User: The target is a polymer-forming cytoskeletal protein from Rhizobiaceae.

Target sequence: MDVLNGRIAGPFEVRNTVELGGQIESGATVRPGATFFIRGLVGGYLRVQKGARAVVRGIVDGDIEIEEGANVEIYGCVTGRIRDYSGCCRKSSDTA

Starting nanobody, numbered sequentially: EVQLVESGGGLVQAGGSLRLSCVASGITISKYMNAWYRQPPGNERDWVATIRDDRTYYADSVKGRFTVSRDNAKNTLYLQMNSLEPEDTATYYCWDGKPTIWGQGTLVTVSS

Computed backbone of the complex, before any changes:
């Protein structure tokens, strides 16, 4: 698992298992087969492609787009819209 | 150089209130996204509240009870916690999105 603690201008493609403790400024895409653990900040957008996984425990400052066949769990903050084409996004607020 | 120092934690009975402070040095917090996180004993660190510009965002578990604010003159982030419950017991961390650093944490214990 790669751990990113610095600041990345972006756009950034997540191609393996990555934990973000730092910041991506201009968007991130999670590629098929990759897993992205977000504890820091993703600015711009987050796109989670088919066969990819994301776990948001930090902040997405922008929109999230979740493709069919992707898996996203949201425990953190999303300032924009969640465009969920997977039908299976889990957000803690939705479970009351 | 850059440092975040949390304070204001302690032991409080359920229903009580606490105000946490986070003093920043080496940066100006007024221009960045700031957040509070908490880590309950033996659990993951979870997001609590975010302030950016004049907008605030809250986890559903704390909405209506917690208020995040900042005082730009004192370079300080605050978390006002009201109607505290035992499940709010955690170490609370201040976070700044640039340079993406954490404070050392302040322990809040809520007894029933």
């Amino acid at each position: 698992m790669d751990v990113l603690n610095g600041r990345i201008a972006g756009p950034f493609e997540v191609r393996n298992t990555v934990e973000l403790g730092g910041q991506i400024e201009s968007g991130a895409t999670v590629r098929p087969g990759a897993t992205f653990f977000i504890r820091g900040l993703v600015g711009g957008y987050l796109r989670v492609q088919k066969g990819a996984r994301a776990v948001v425990r930090g902040i997405v400052d922008g929109d999230i787009e979740i493709e069919e066949g992707a898996n996203v769990e949201i425990y953190g903050c999303v300032t924009g819209r969640i465009r969920d084409y997977s039908g299976c996004c889990r957000k803690s607020s939705d479970t009351a | 150089e850059v440092q975040l120092v949390e304070s204001g934690g302690g032991l409080v009975q359920a229903g009580g209130s606490l105000r946490l402070s986070c003093v920043a040095s080496g940066i100006t917090i007024s221009k960045y996204m700031n957040a509070w996180y908490r880590q309950p004993p033996g659990n993951e660190r979870d997001w609590v509240a975010t302030i950016r510009d004049d907008r605030t965002y809250y986890a559903d578990s704390v909405k209506g009870r917690f208020t995040v604010s900042r005082d730009n003159a004192k370079n300080t982030l605050y978390l006002q916690m009201n109607s505290l419950e035992p499940e709010d017991t955690a170490t609370y961390y201040c976070w700044d999105g640039k340079p993406t650093i954490w404070g050392q944490g302040t322990l809040v214990t809520v007894s029933s």

Advisor: Every structure and outcome here is a computed prediction, with no measured affinity behind it.

User: The nanobody's Tyr57, in CDR2, rests against the target's Cys77 and Thr79. What does Tyr57→Asp do?

Advisor: The variant ranks about the same, so the parent sequence stays. Asp57 only grazes Cys77, and this pose seems to tolerate losing the ring.

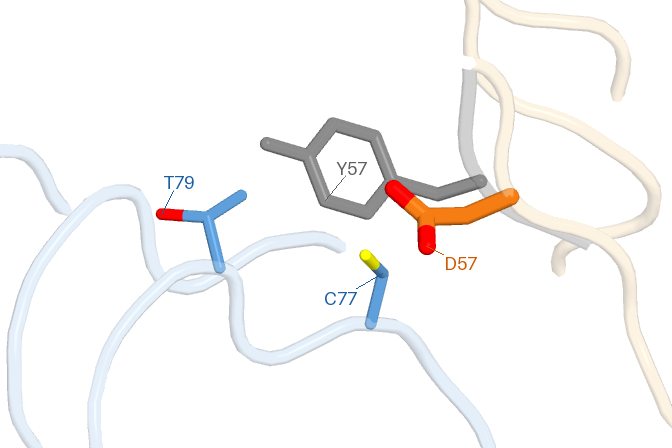
Tyr57→Asp beside Cys77 and Thr79, with the old side chain gray, the new one orange and target residues blue. Here and below, any dashes link polar atoms that lie close in one sampled model; a bond that most other predictions lack is treated as absent in the text.

User: What about Arg52→Ala with Lys98→Glu? Arg52 in CDR2 forms a salt bridge with target Asp61, while Lys98 in CDR3 sits near the like-charged target Arg7.

Advisor: Predicted affinity falls sharply, and no reliable pose emerges. Losing the salt bridge is a plausible cause, but the two mutations' effects cannot be separated.

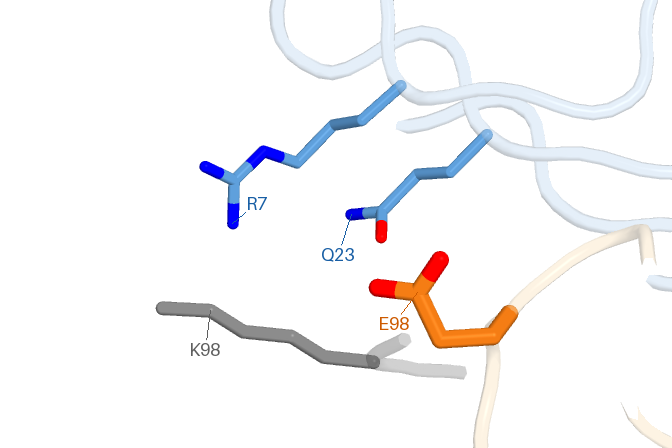
Lys98→Glu near target Arg7 and Gln23, overlaid on the parent's pose.

User: Thr100 in CDR3 touches target Gly22. How does Thr100→Met fare?

Advisor: It outperforms in silico and becomes the parent sequence. Met100 reaches target Gly22, Gln23, Gly40 and Leu41, probably because a long, flexible side chain can lie across the surface the glycines leave open. The pose shifts: Thr50 meets target Cys77 and the Lys98 backbone hydrogen-bonds to target Arg7, while Tyr37 loses its bond to the target's Arg39 backbone.

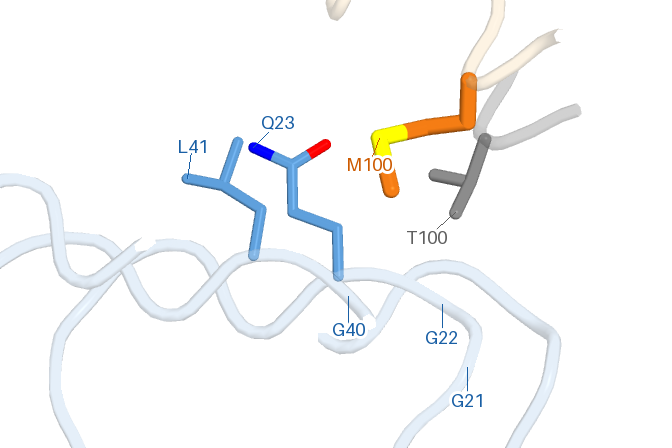
Thr100→Met with target Gly22, Gln23, Gly40 and Leu41.

User: And Arg52→Trp, replacing the residue that leans on and pairs with target Asp61?

Advisor: That ranks far worse, with no dependable placement on the target. Tryptophan is bulky and uncharged, so it likely makes a poor partner for the carboxylate.

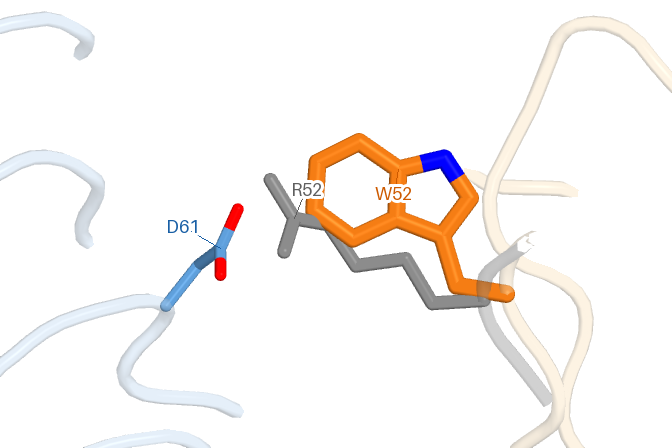
Arg52→Trp near target Asp61, overlaid on the parent's pose.

User: Tyr57 still contacts target Cys77 and Thr79. What does Tyr57→Asp do with Met100 present?

Advisor: This time it comes out far behind in the prediction. Asp57 touches only Cys77, the pose moves, and Arg52 fits less closely against target Asp61. The Met100 pose may rely more on the ring, so tolerance in one background need not transfer to another.

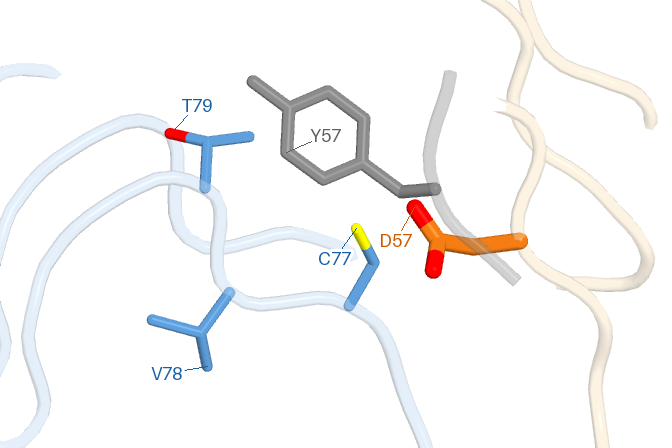
Tyr57→Asp with target Cys77, Val78 and Thr79.

User: Met100 spans target Gly22, Gln23, Gly40 and Leu41. What about Met100→Val?

Advisor: The variant underperforms in silico. Val100 keeps Gly22 and Gln23 but seems too short for the others. Tyr37 regains its bond to target Arg39, while Lys98 loses its bond to target Arg7.

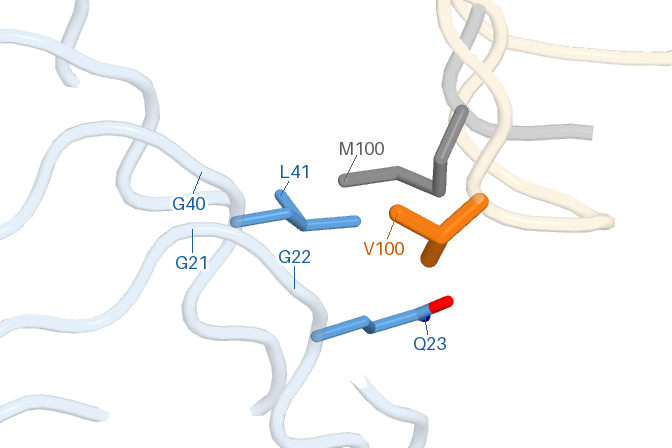
Met100→Val with target Gly22, Gln23, Gly40 and Leu41.

User: Thr50 in CDR2 lies against target Cys77. How does Thr50→Met rank?

Advisor: It ranks worse. Met50 keeps Cys77 and adds target Ile59, so the contacts alone do not explain the drop.

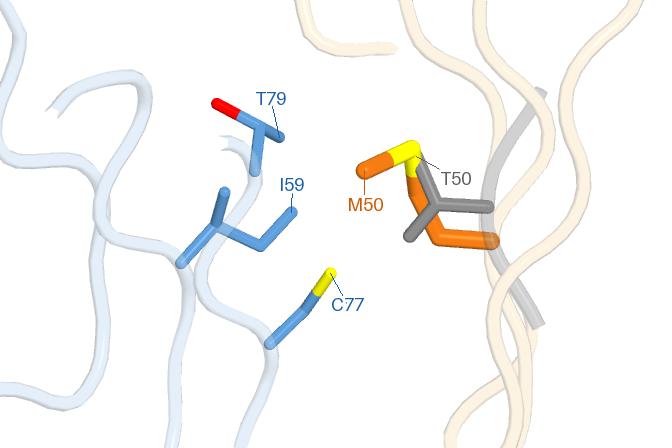
Thr50→Met with target Ile59, Cys77 and Thr79.

User: Suppose Thr50→Asn replaces that Cys77 contact, together with Tyr58→Ala, where the tyrosine just brushes target Ser93 and Asp94?

Advisor: Predicted affinity falls. Asn50 trades Cys77 for target Ile59, and Ala58 makes no lasting contact. Trp95 leaves Ile59 for target Leu41, which Met100 loses. That rearranged hydrophobic packing may be the cost, though neither mutation can be singled out.

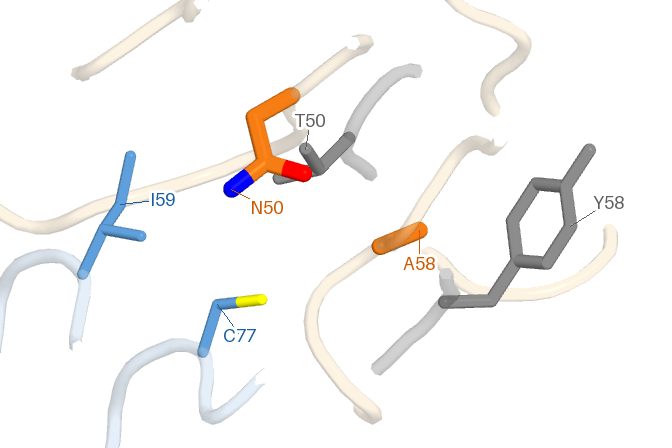
Thr50→Asn and Tyr58→Ala with target Ile59 and Cys77.

User: What if Tyr57→Arg replaces the ring over target Cys77 and Thr79?

Advisor: It comes out behind in the prediction. Arg57 touches Thr79 and hydrogen-bonds to its backbone, but abandons Cys77. Arg52's close fit and Lys98's backbone bond also go, so the new bond apparently cannot compensate.

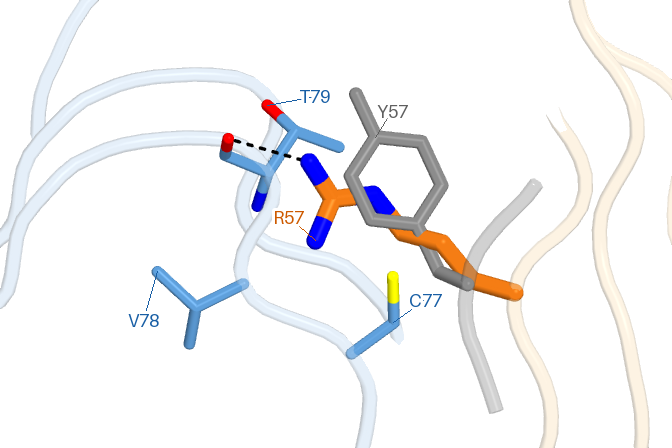
Tyr57→Arg with target Cys77, Val78 and Thr79.

User: The nanobody's Ala35 only skims target Ile59. What does Ala35→Val do?

Advisor: The variant ranks worse. Val35 makes firmer contact with Ile59, but Arg52 eases away from target Asp61 and Met100 from target Leu41. The extra bulk may prop the surfaces apart.

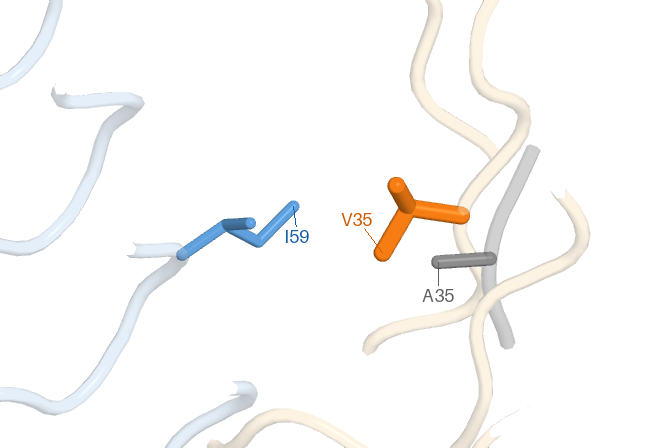
Ala35→Val beside target Ile59.

User: Met33 in CDR1 sits against target Ile59 and Asp61. And Met33→Phe?

Advisor: It underperforms badly in silico, leaving the binding pose uncertain. A rigid ring may be too large for this space.

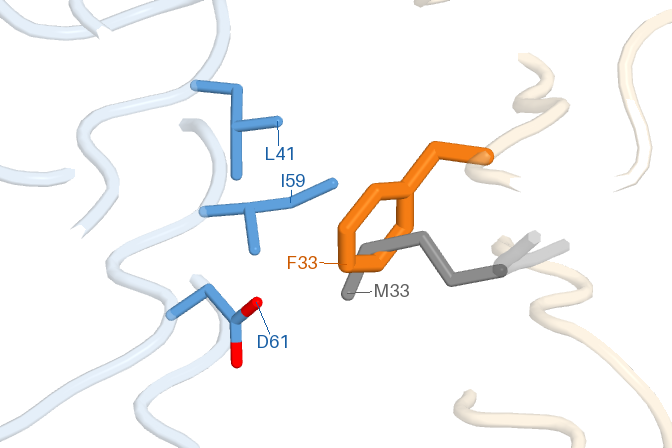
Met33→Phe near target Leu41, Ile59 and Asp61, overlaid on the parent's pose.

User: How about Tyr57→Ile, at the contact with target Cys77 and Thr79?

Advisor: Predicted affinity drops. Ile57 touches target Thr79 and Ala96 but misses Cys77, and Arg52's close fit and Lys98's backbone bond are lost. Hydrophobicity alone seems insufficient without the ring's shape.

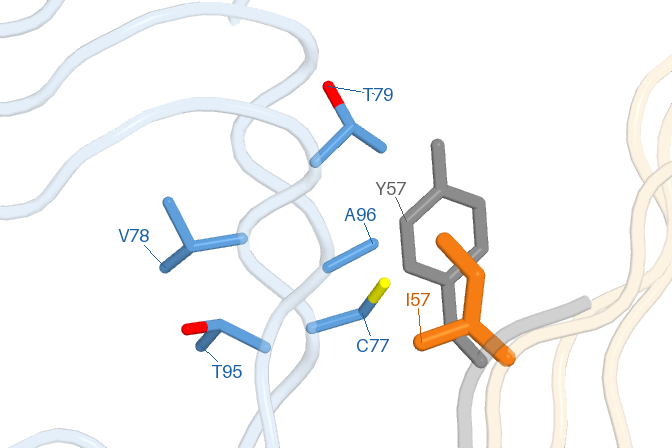
Tyr57→Ile with target Cys77, Thr79 and Ala96.

User: What does Met100→Tyr do where methionine covers target Gly22, Gln23, Gly40 and Leu41?

Advisor: The variant falls behind in the prediction. The pose shifts, and Tyr100 keeps only Gly22 and Gln23. Since valine also misses Gly40 and Leu41, this position probably needs both length and flexibility.

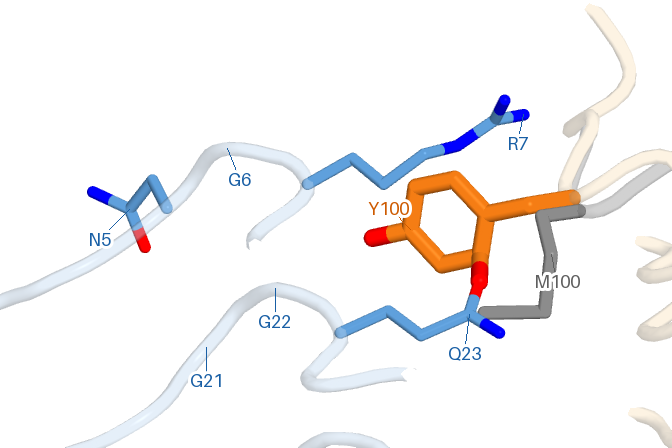
Met100→Tyr with target Arg7, Gly22 and Gln23, the parent overlaid on the new pose.

User: And Arg52→Tyr, at the salt bridge with target Asp61?

Advisor: It ranks far worse. Tyr52 finds no stable partner and the nanobody shifts, with Trp95 losing target Ile59 and Met100 losing target Leu41. Every replacement so far removes the positive charge, which suggests the salt bridge anchors the pose.

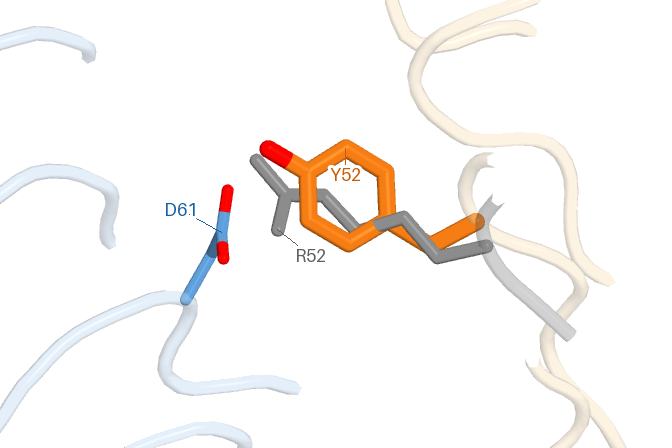
Arg52→Tyr near target Asp61.

User: What about Tyr57→Ser with Met100→His? The old residues cover target Cys77 and Thr79, and the patch around target Gly22 and Leu41, respectively.

Advisor: Predicted affinity falls steeply, and the complex has no trustworthy pose. Both sites become more polar, and either change could be responsible.

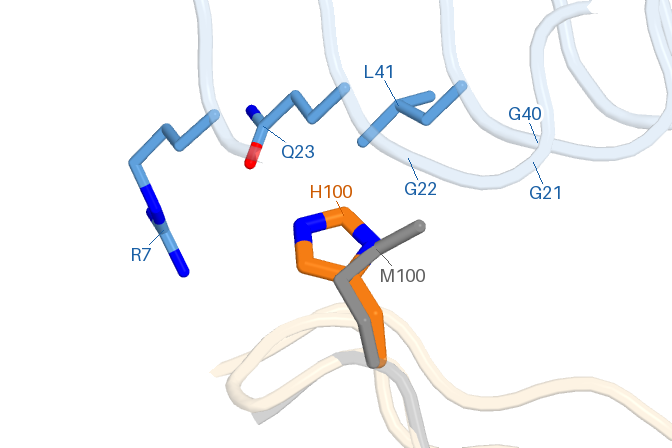
Met100→His near target Gly22, Gln23, Gly40 and Leu41, overlaid on the parent's pose.

User: How does Tyr57→Asn fare in place of the ring on target Cys77 and Thr79?

Advisor: It lands far behind in the prediction, again without a settled pose. Asparagine is neutral, so aspartate's setback in this background probably involves more than its charge.

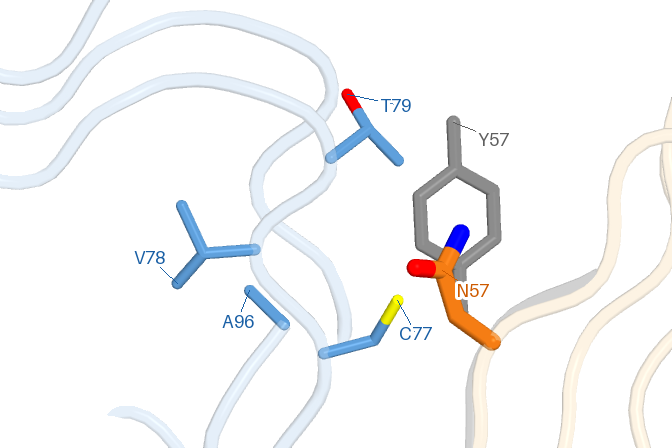
Tyr57→Asn near target Cys77, Thr79 and Ala96, overlaid on the parent's pose.

User: And Tyr57→Gly, removing the side chain that touches target Cys77 and Thr79?

Advisor: The variant underperforms by a wide margin in silico. Gly57 only grazes target Ala96, and Arg52 again sits less snugly on target Asp61. With Met100 present, the ring may help seat this whole loop.

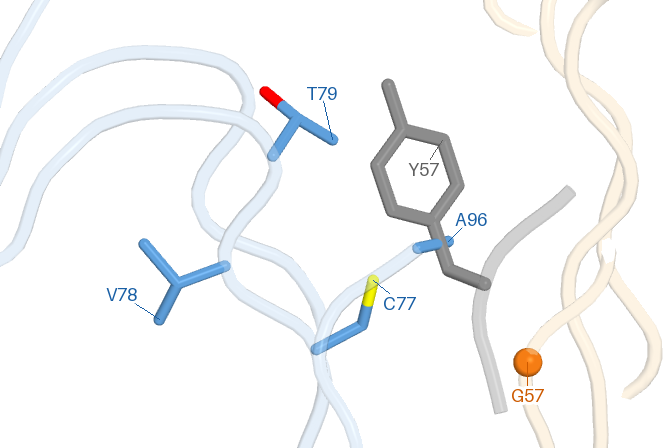
Tyr57→Gly with target Cys77, Thr79 and Ala96.

User: What does Met33→Leu do where methionine meets target Ile59 and Asp61?

Advisor: Predicted affinity rises, and this becomes the parent sequence. Leu33 keeps Ile59 and lets go of Asp61, while Trp95 gains target Leu41 and Asp60 hydrogen-bonds to target Ser93. A compact aliphatic side chain likely fits here better than methionine or phenylalanine.

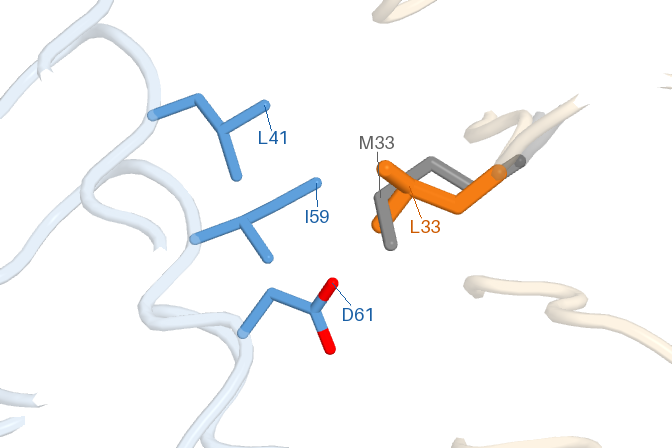
Met33→Leu with target Leu41, Ile59 and Asp61.

User: What about Ser30→Gly with Gly97→Thr? Ser30 in CDR1 has no consistent target contact, and Gly97 in CDR3 lightly brushes target Arg7, Gln23 and Leu41.

Advisor: The variant ranks far better and becomes the parent sequence. Thr97 rests on Leu41 and forms a backbone hydrogen bond with Gln23, while Gly30 stays off the target. Tyr37 gains bonds to the backbone of target Arg39 and Gly40, although Trp95 loses target Ile59 and Lys98 its backbone bond. Thr97 offers the more visible explanation, but Gly30 could alter its loop's shape, and neither mutation appears alone.

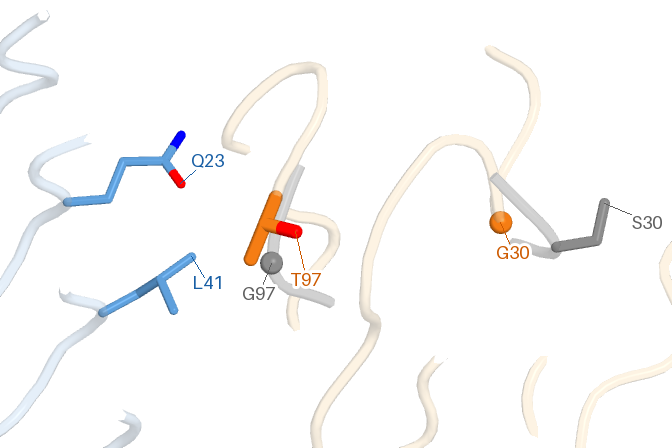
Gly97→Thr and Ser30→Gly, with target Gln23 and Leu41.

User: Which design is best overall?

Advisor: That one, carrying Ser30→Gly, Met33→Leu, Gly97→Thr and Thr100→Met. It ranks far better than the start, and its interface is predicted with confidence.

Final sequence: EVQLVESGGGLVQAGGSLRLSCVASGITIGKYLNAWYRQPPGNERDWVATIRDDRTYYADSVKGRFTVSRDNAKNTLYLQMNSLEPEDTATYYCWDTKPMIWGQGTLVTVSS

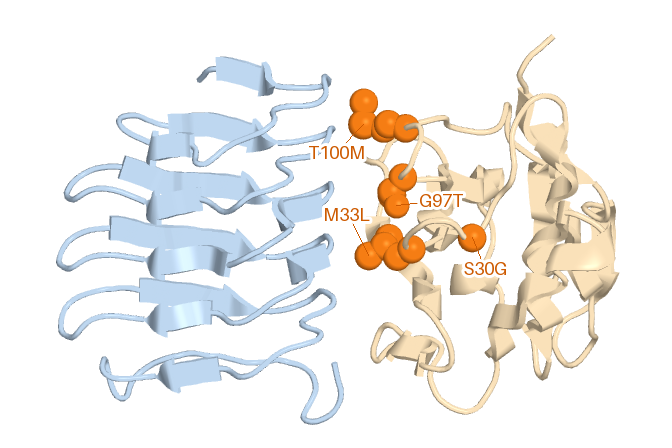
The final complex, with the target pale blue, the nanobody pale orange and the changed side chains as orange spheres.

User: What does this target want from a binder?

Advisor: The predictions favor a positive charge facing target Asp61, supplied by Arg52, with Tyr32 adding a hydrogen bond. Target Leu41 and Ile59 suit closely fitted hydrophobic residues: Leu33 touches both in the final model, Trp47 meets Ile59, and Trp95 and Thr97 meet Leu41. Tyr57 is the preferred cover for target Cys77 and Thr79. Position 100 favors flexible methionine over target Gly22 and Gln23, though it finally leans toward target Gly6 and Arg7 rather than Leu41.

Framework residues also take part. Tyr37 bonds to the backbone of target Arg39 and Gly40, Asp46 forms a salt bridge with Arg39, and Asp60 bonds to target Ser93.

The predictions argue against aromatics at binder positions 33, 52 and 100, extra bulk at 35 and 50, and, once Met100 is present, small or polar replacements for Tyr57. They disfavor gaining a local contact at the expense of the fit around target Asp61 and Leu41.